# An antibody Fv against a BolA family protein

The starting design was an antibody Fv set against a helix and a neighbouring strand of a BolA family transcriptional regulator from Candidatus Woesearchaeota.

Target: MMELFEKIKTKIESTLCDSFVEVRNERSQHVGHSAGGAHVGIKVIYEGFKDKTIVEQHQMIYRILKDEMKTEIHSLQIETKVN

Starting design: VH: DVQLQESGPSLVKPSQTLSLTCSVTGDAEVDDFWSWIRKFPGNRLEYMGYVFGFGFYNYNPSLKSRISITRDTSKNQYYLDLNSVTTEDTATYYCANPLHPYWGQGTLVTVSA VL: DIVLTQSPATLSVTPGNSVSLSCRASQSVSNYLHWYQQKSHESPRLLIKYNSTRLSGIPSRFRGRGRGTRFRLSINSVETEDFGMYFCQQASTTPITFGGGTKLEIK

Predicted complex (target, then binder):
Amino acid sequence: MMELFEKIKTKIESTLCDSFVEVRNERSQHVGHSAGGAHVGIKVIYEGFKDKTIVEQHQMIYRILKDEMKTEIHSLQIETKVN
Amino acid sequence: DVQLQESGPSLVKPSQTLSLTCSVTGDAEVDDFWSWIRKFPGNRLEYMGYVFGFGFYNYNPSLKSRISITRDTSKNQYYLDLNSVTTEDTATYYCANPLHPYWGQGTLVTVSA
Amino acid sequence: DIVLTQSPATLSVTPGNSVSLSCRASQSVSNYLHWYQQKSHESPRLLIKYNSTRLSGIPSRFRGRGRGTRFRLSINSVETEDFGMYFCQQASTTPITFGGGTKLEIK
Repeated sequence: MMELFEKIKTKIESTLCDSFVEVRNERSQHVGHSAGGAHVGIKVIYEGFKDKTIVEQHQMIYRILKDEMKTEIHSLQIETKVN
Repeated sequence: DVQLQESGPSLVKPSQTLSLTCSVTGDAEVDDFWSWIRKFPGNRLEYMGYVFGFGFYNYNPSLKSRISITRDTSKNQYYLDLNSVTTEDTATYYCANPLHPYWGQGTLVTVSA
Repeated sequence: DIVLTQSPATLSVTPGNSVSLSCRASQSVSNYLHWYQQKSHESPRLLIKYNSTRLSGIPSRFRGRGRGTRFRLSINSVETEDFGMYFCQQASTTPITFGGGTKLEIK
């Protein structure tokens, strides 16, 4: 869990230069999802979101974590901000 | 060149789960966002939520305890489940892609005893 | 949630005249505002994305303007095919929200 969270944080920050990333456990906030894998919440502050819709911003994060979504992350919540 | 078609029951009883299917034909992008939107009587639109891939989802907070949006990529189908419906959930339901201007034709679901 | 307030609720116009529809956001959405048209028994049709970019096939008489919290959709020389509902939609913040709509009807 902690190792996965640090992996997620590092991967996003290395891809989105000068971003700020917080990663948290979201297990208690999901409905309709089965057990297995991690329930992850992510907040990303990044200037590069400035020219993107909210859906496009979420897509950028999802694509960075595509491999982890297949095996390690069961569900993902994303909050994005420009700054 | 993408076609979206909603299907499912037109009448659902209160307290039941409303279940709809969106069938996608044509060459849709693999990581596409798929969403559900509903239009109430009186022309009010509500964006219910969207999903990517295997486990990313974003639900309208007004629905998050009742809504589930899932997919079956082998069948090019996307599903809406809305639990514990009331007459307030009577609406026309559309599937749509938030990244492209593709909307289905809509399906009216009436919630009535 | 970002509330979009559209005004007027109903706008009556004689074909050939021009109209302007208003959409106001409760907080800034930058230019991430879209305009939809919906005629009776049809799905919503995206007219304008990112405030001012017309979709392919949309007549040039449709024009979007604004930024931040104040947006307008102009229709110059309204044609009979233009009557119906018009909705604004913000795409800046989740949940994605729509305005309450303006009904454009024949005077």

Numbering is sequential along each chain. All structures and effects on binding were computed, and none was measured.

Heavy-chain Phe33, Tyr50, Phe52, Phe56, Pro98 and Leu99 covered the target helix from Val55 to Tyr62, while heavy-chain Gly55 and Tyr57 reached the strand at target Leu76 and Gln77. The light chain met target Lys50 through Ile54, along with Glu56. Each variant was compared with the template, the best design up to that point.

## CDR-H2 between helix and strand

Given heavy-chain Y50M, binding was expected to diminish. Tyr50 had rested on target Val55 and hydrogen-bonded to His58, and with methionine no reliable pose emerged. The missing ring and hydroxyl were a plausible cause, and the template was kept.

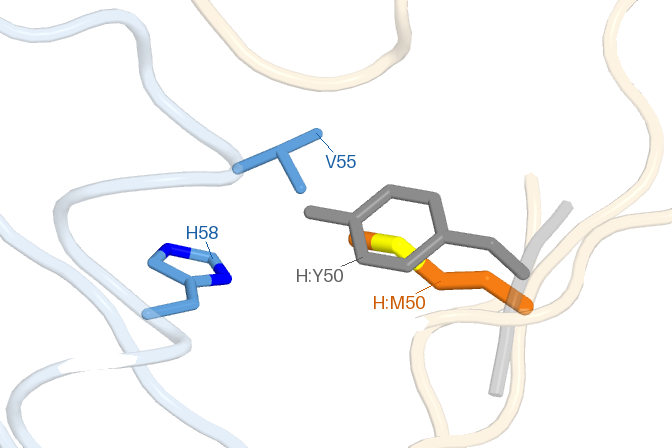
Heavy-chain Y50M beside target Val55 and His58, with the old side chain gray, the new one orange and the target's residues blue. These views use one predicted model apiece and draw its polar contacts as dashes; only those that persist from model to model count as bonds in the text.

Heavy-chain Y50W, G55S, Y57F and L99Y together appeared to hurt predicted binding. The original residues had touched both the target's helix and its strand, but this variant could not be placed with confidence. No single substitution could be blamed, and all were dropped.

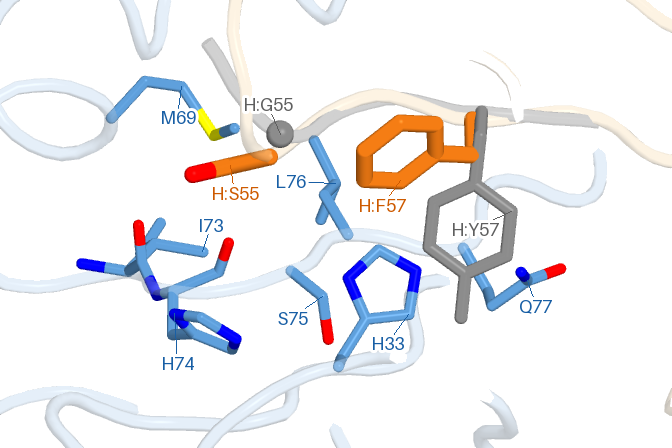
Heavy-chain Y57F and G55S, laid onto the earlier design's pose, near target Ile73 through Gln77.

For heavy-chain Y57V, the prediction was essentially unchanged binding. Tyr57's hydrogen bond to target Gln77 gave way to packing on that residue and backbone pairing with Leu76 and Ile78. Valine suits extended strands, so the pairing may have offset the lost bond. The template stood.

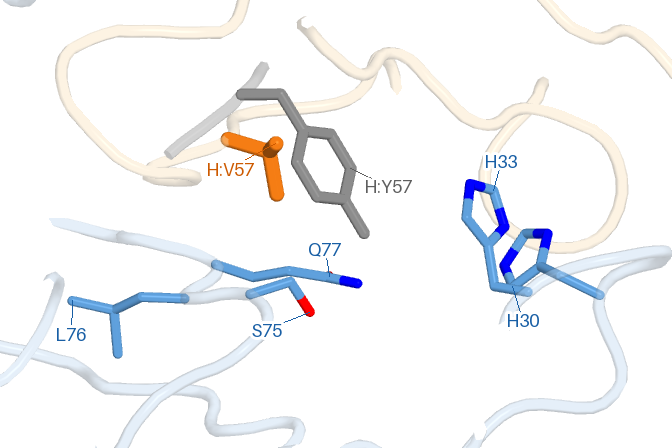
Heavy-chain Y57V near target Ser75, Leu76 and Gln77.

## The CDR3 loops, CDR-L1 and the strand edge

When heavy-chain L99K and light-chain Y32T, A91V and T93D were introduced, predicted binding improved. Lys99 gave up leucine's packing on the target helix. Thr32 lost tyrosine's hydrogen bonds to the target's Lys50–Lys52 backbone and lay against Lys52 and Thr53. Val91 preserved alanine's packing on target Thr53 and backbone bond with Ile54.

Asp93, replacing a threonine that had only grazed target Ile54, formed a salt bridge with target Lys81. Light-chain Ser30 and Arg67 also engaged target Asp51. Better charge pairing may have helped, although no substitution was isolated. All four entered the template.

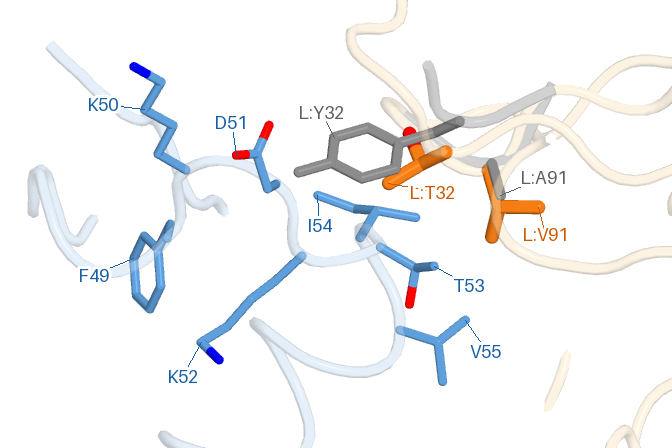
Light-chain Y32T and A91V beside target Phe49 through Val55.

Heavy-chain Y57N left the modelled hold on the target about as it was. In this template Tyr57 merely brushed target Leu76, whereas asparagine paired with its backbone. The salt bridge from light-chain Asp93 disappeared, and the substitution was not retained.

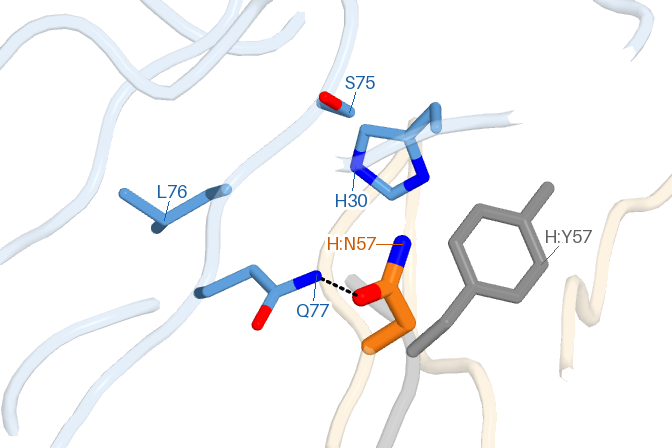
Heavy-chain Y57N near target His30 and Ser75 through Gln77.

With light-chain T94P, the expectation was weaker binding. Both residues packed on target Ile54. Heavy-chain packing on the helix increased, while the Asp93 salt bridge was lost, as it had been without penalty in the preceding variant. Proline stiffens a loop and lacks a backbone NH, which may have mattered, but the contacts gave no clear explanation. Thr94 stayed.

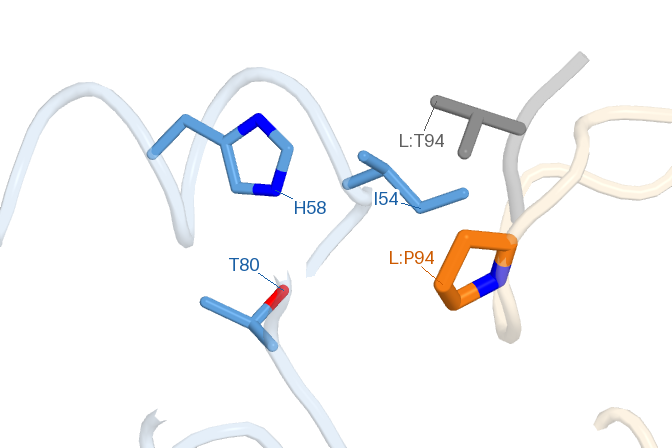
Light-chain T94P near target Ile54, His58 and Thr80.

Heavy-chain G55N appeared to help predicted binding greatly. Glycine had offered only a backbone bond with target Leu76. Asparagine kept it, packed against target His74 and Ser75, and hydrogen-bonded to the backbone of Met69, Ile73 and His74. Its short amide probably satisfied exposed backbone groups where the target's loop entered the strand. Although the Asp93 salt bridge vanished again, this variant became the template.

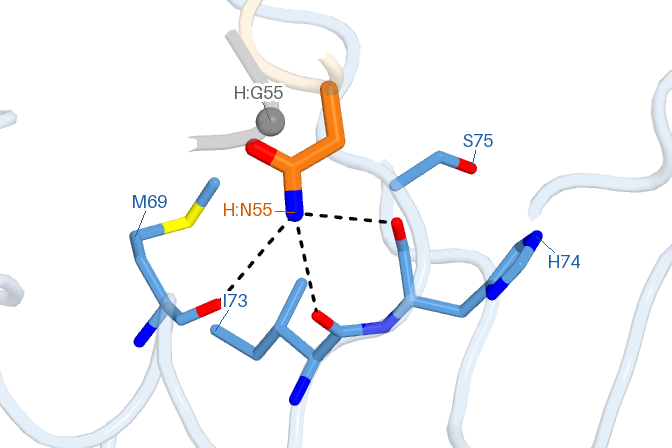
Heavy-chain G55N among target Met69, Ile73, His74 and Ser75.

## The rim and the start of the helix

The computed verdict on light-chain N31K was little change. Lysine lay against target Asp51 as asparagine had, forming no salt bridge despite its opposite charge, and light-chain Ser30 lost its bond to that residue's backbone. Asn31 was kept.

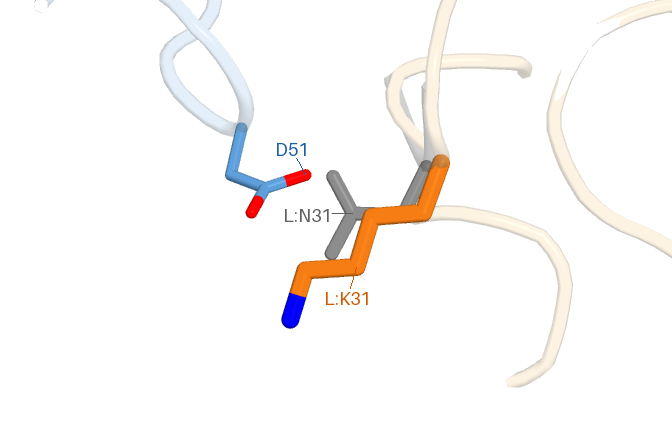
Light-chain N31K beside target Asp51.

Once heavy-chain F54D was introduced, modelled binding improved. Neither residue made a lasting contact with the target, so the contacts did not explain the gain. Replacing a hydrophobic ring with aspartate may have suited the CDR-H2 turn. Asp54 was carried forward.

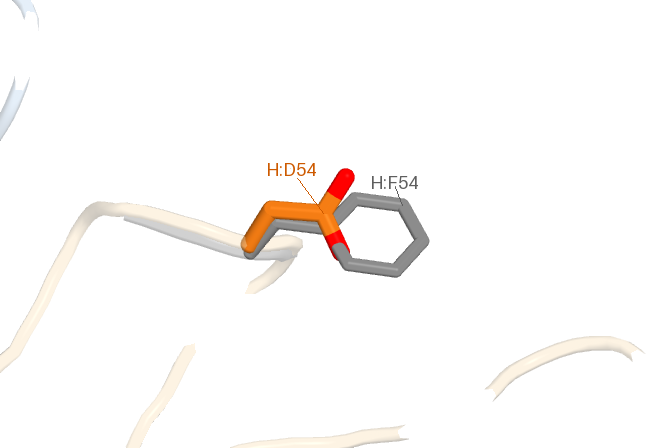
Heavy-chain F54D, with no target residue close enough to be drawn.

Heavy-chain P98L tightened the predicted hold on the target. Proline and leucine both packed on target Val55. The longer, branched side chain may have covered that hydrophobic residue better, or removing proline may have relaxed CDR-H3. Leu98 joined the template.

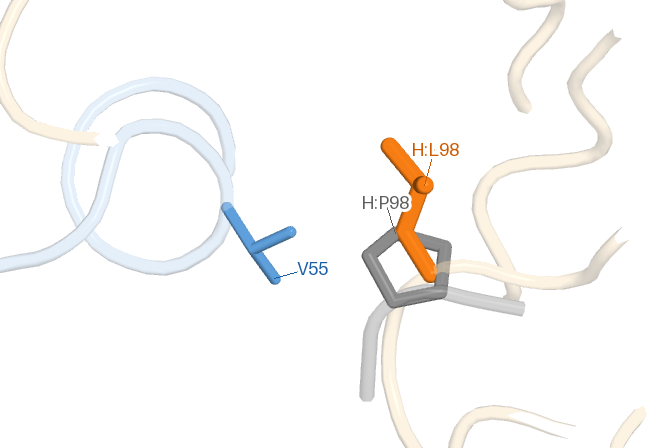
Heavy-chain P98L against target Val55.

Given light-chain I96Q, binding was expected to remain much the same. Glutamine packed on target Ile54 just as isoleucine had, suggesting that this contact tolerated a polar side chain. Ile96 remained.

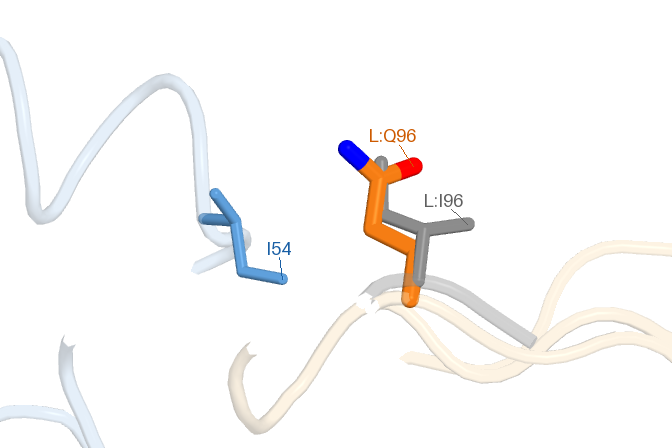
Light-chain I96Q against target Ile54.

## CDR-H2 and the surrounding light-chain contacts

Heavy-chain N55Y seemed to harm predicted binding. Tyrosine retained packing on target Met69 and backbone pairing with Leu76, but lost the hydrogen bonds to Met69, Ile73 and His74 and the packing on His74 and Ser75. A long ring apparently could not replace a compact amide here, and Asn55 stayed.

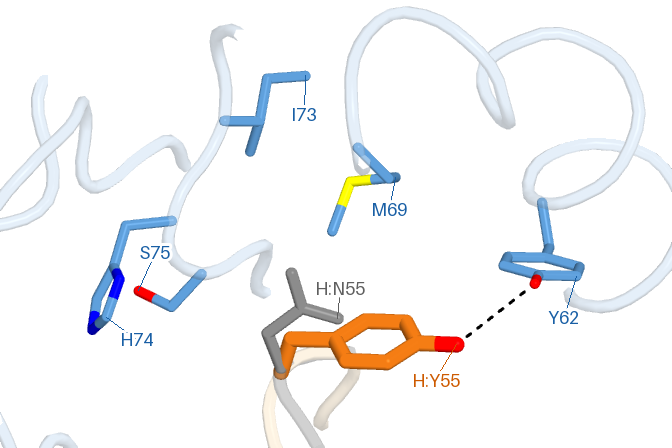
Heavy-chain N55Y near target Tyr62, Met69 and Ile73 through Ser75.

For heavy-chain Y57N and Y59F with light-chain S30R and I96M, the prediction was weakened binding. Asn57 kept the strand pairing that Tyr57 now made, but lost its packing on target Ser75 and Gln77. Phe59 exchanged packing on target His30 for a backbone bond to Gln77. Arg30 left target Asp51 for packing on Lys50 and a salt bridge with Glu47, while Met96 stayed on target Ile54. Y57N had been neutral in an earlier template, and the cause here remained unresolved. The set was discarded.

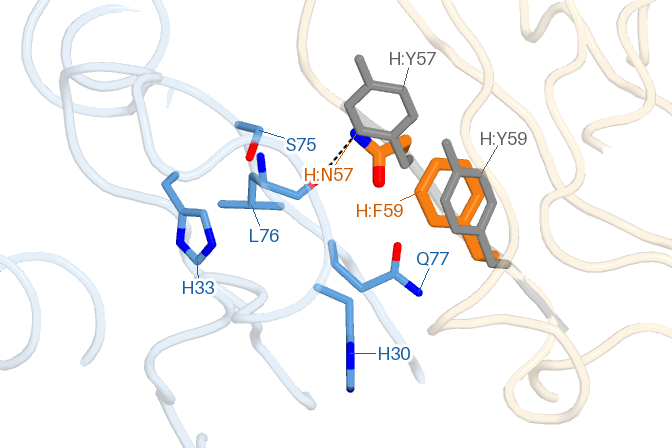
Heavy-chain Y57N and Y59F near target His30, His33 and Ser75 through Gln77.

When heavy-chain F52W and F56V were combined with light-chain N31K and T94S, predicted binding declined. Trp52 added target Gln59 to its contact with Tyr62. Val56 kept target Tyr62 and Ile78 but lost His58, Met69 and Leu76, and heavy-chain Asn55 lost its bonds to Met69 and Ile73. Lys31 scarcely reached target Asp51. Ser94 preserved the hydrogen bonds that Thr94 now made to target Thr80 and Lys81, but no longer packed on Ile54. None of these substitutions was kept.

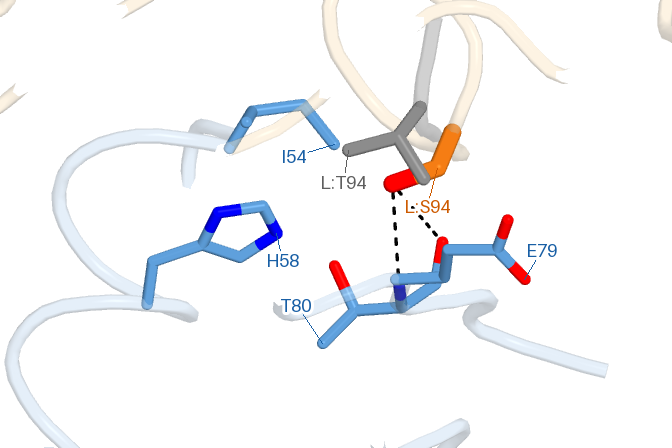
Light-chain T94S near target Ile54, His58, Glu79 and Thr80.

Heavy-chain F56V alone left the computed hold roughly as it was. The smaller side chain again touched only target Tyr62 and Ile78, and heavy-chain Asn55 lost the same bonds. Those losses alone therefore seemed insufficient to explain the preceding decline. Phe56 was retained.

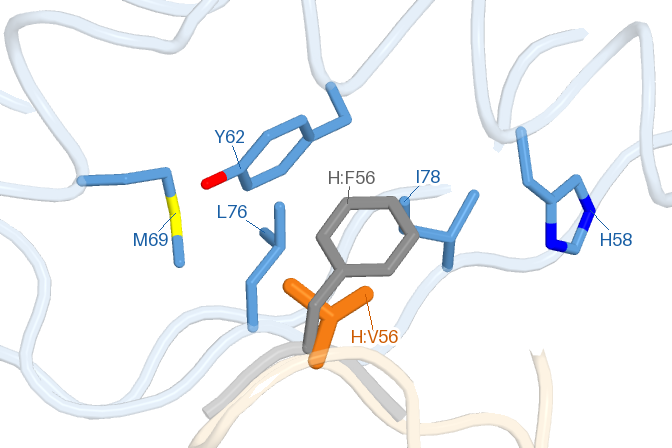
Heavy-chain F56V among target His58, Tyr62, Met69, Leu76 and Ile78.

## The whole interface

The best design carried heavy-chain F54D, G55N, P98L and L99K with light-chain Y32T, A91V and T93D. Its interface was modelled with confidence, and it was predicted to bind far better than the start.

Final design: VH: DVQLQESGPSLVKPSQTLSLTCSVTGDAEVDDFWSWIRKFPGNRLEYMGYVFGDNFYNYNPSLKSRISITRDTSKNQYYLDLNSVTTEDTATYYCANLKHPYWGQGTLVTVSA VL: DIVLTQSPATLSVTPGNSVSLSCRASQSVSNTLHWYQQKSHESPRLLIKYNSTRLSGIPSRFRGRGRGTRFRLSINSVETEDFGMYFCQQVSDTPITFGGGTKLEIK

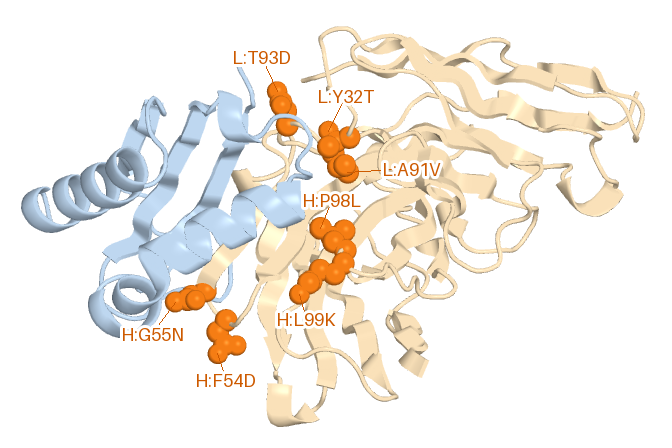
The final complex, with the target pale blue, the binder pale orange and side chains that differ from the start as orange spheres.

The predictions favored a binder that covered the target helix and paired with the adjacent strand. The clearest preference was for a compact amide at heavy-chain Asn55, against the target backbone from Met69 to His74. They also favored heavy-chain Tyr50 on target His58, hydrophobic Leu98 on target Val55, and aspartate over phenylalanine at heavy-chain position 54. Light-chain Thr32, Val91 and Asp93, with heavy-chain Lys99, were supported only as a group, while light-chain Thr94 linked target Ile54 to the strand at Thr80.

Heavy-chain positions 56 and 57 and light-chain positions 31 and 96 tolerated the single substitutions tried. The predictions argued against methionine at heavy-chain 50, tyrosine in place of heavy-chain Asn55, and proline at light-chain 94.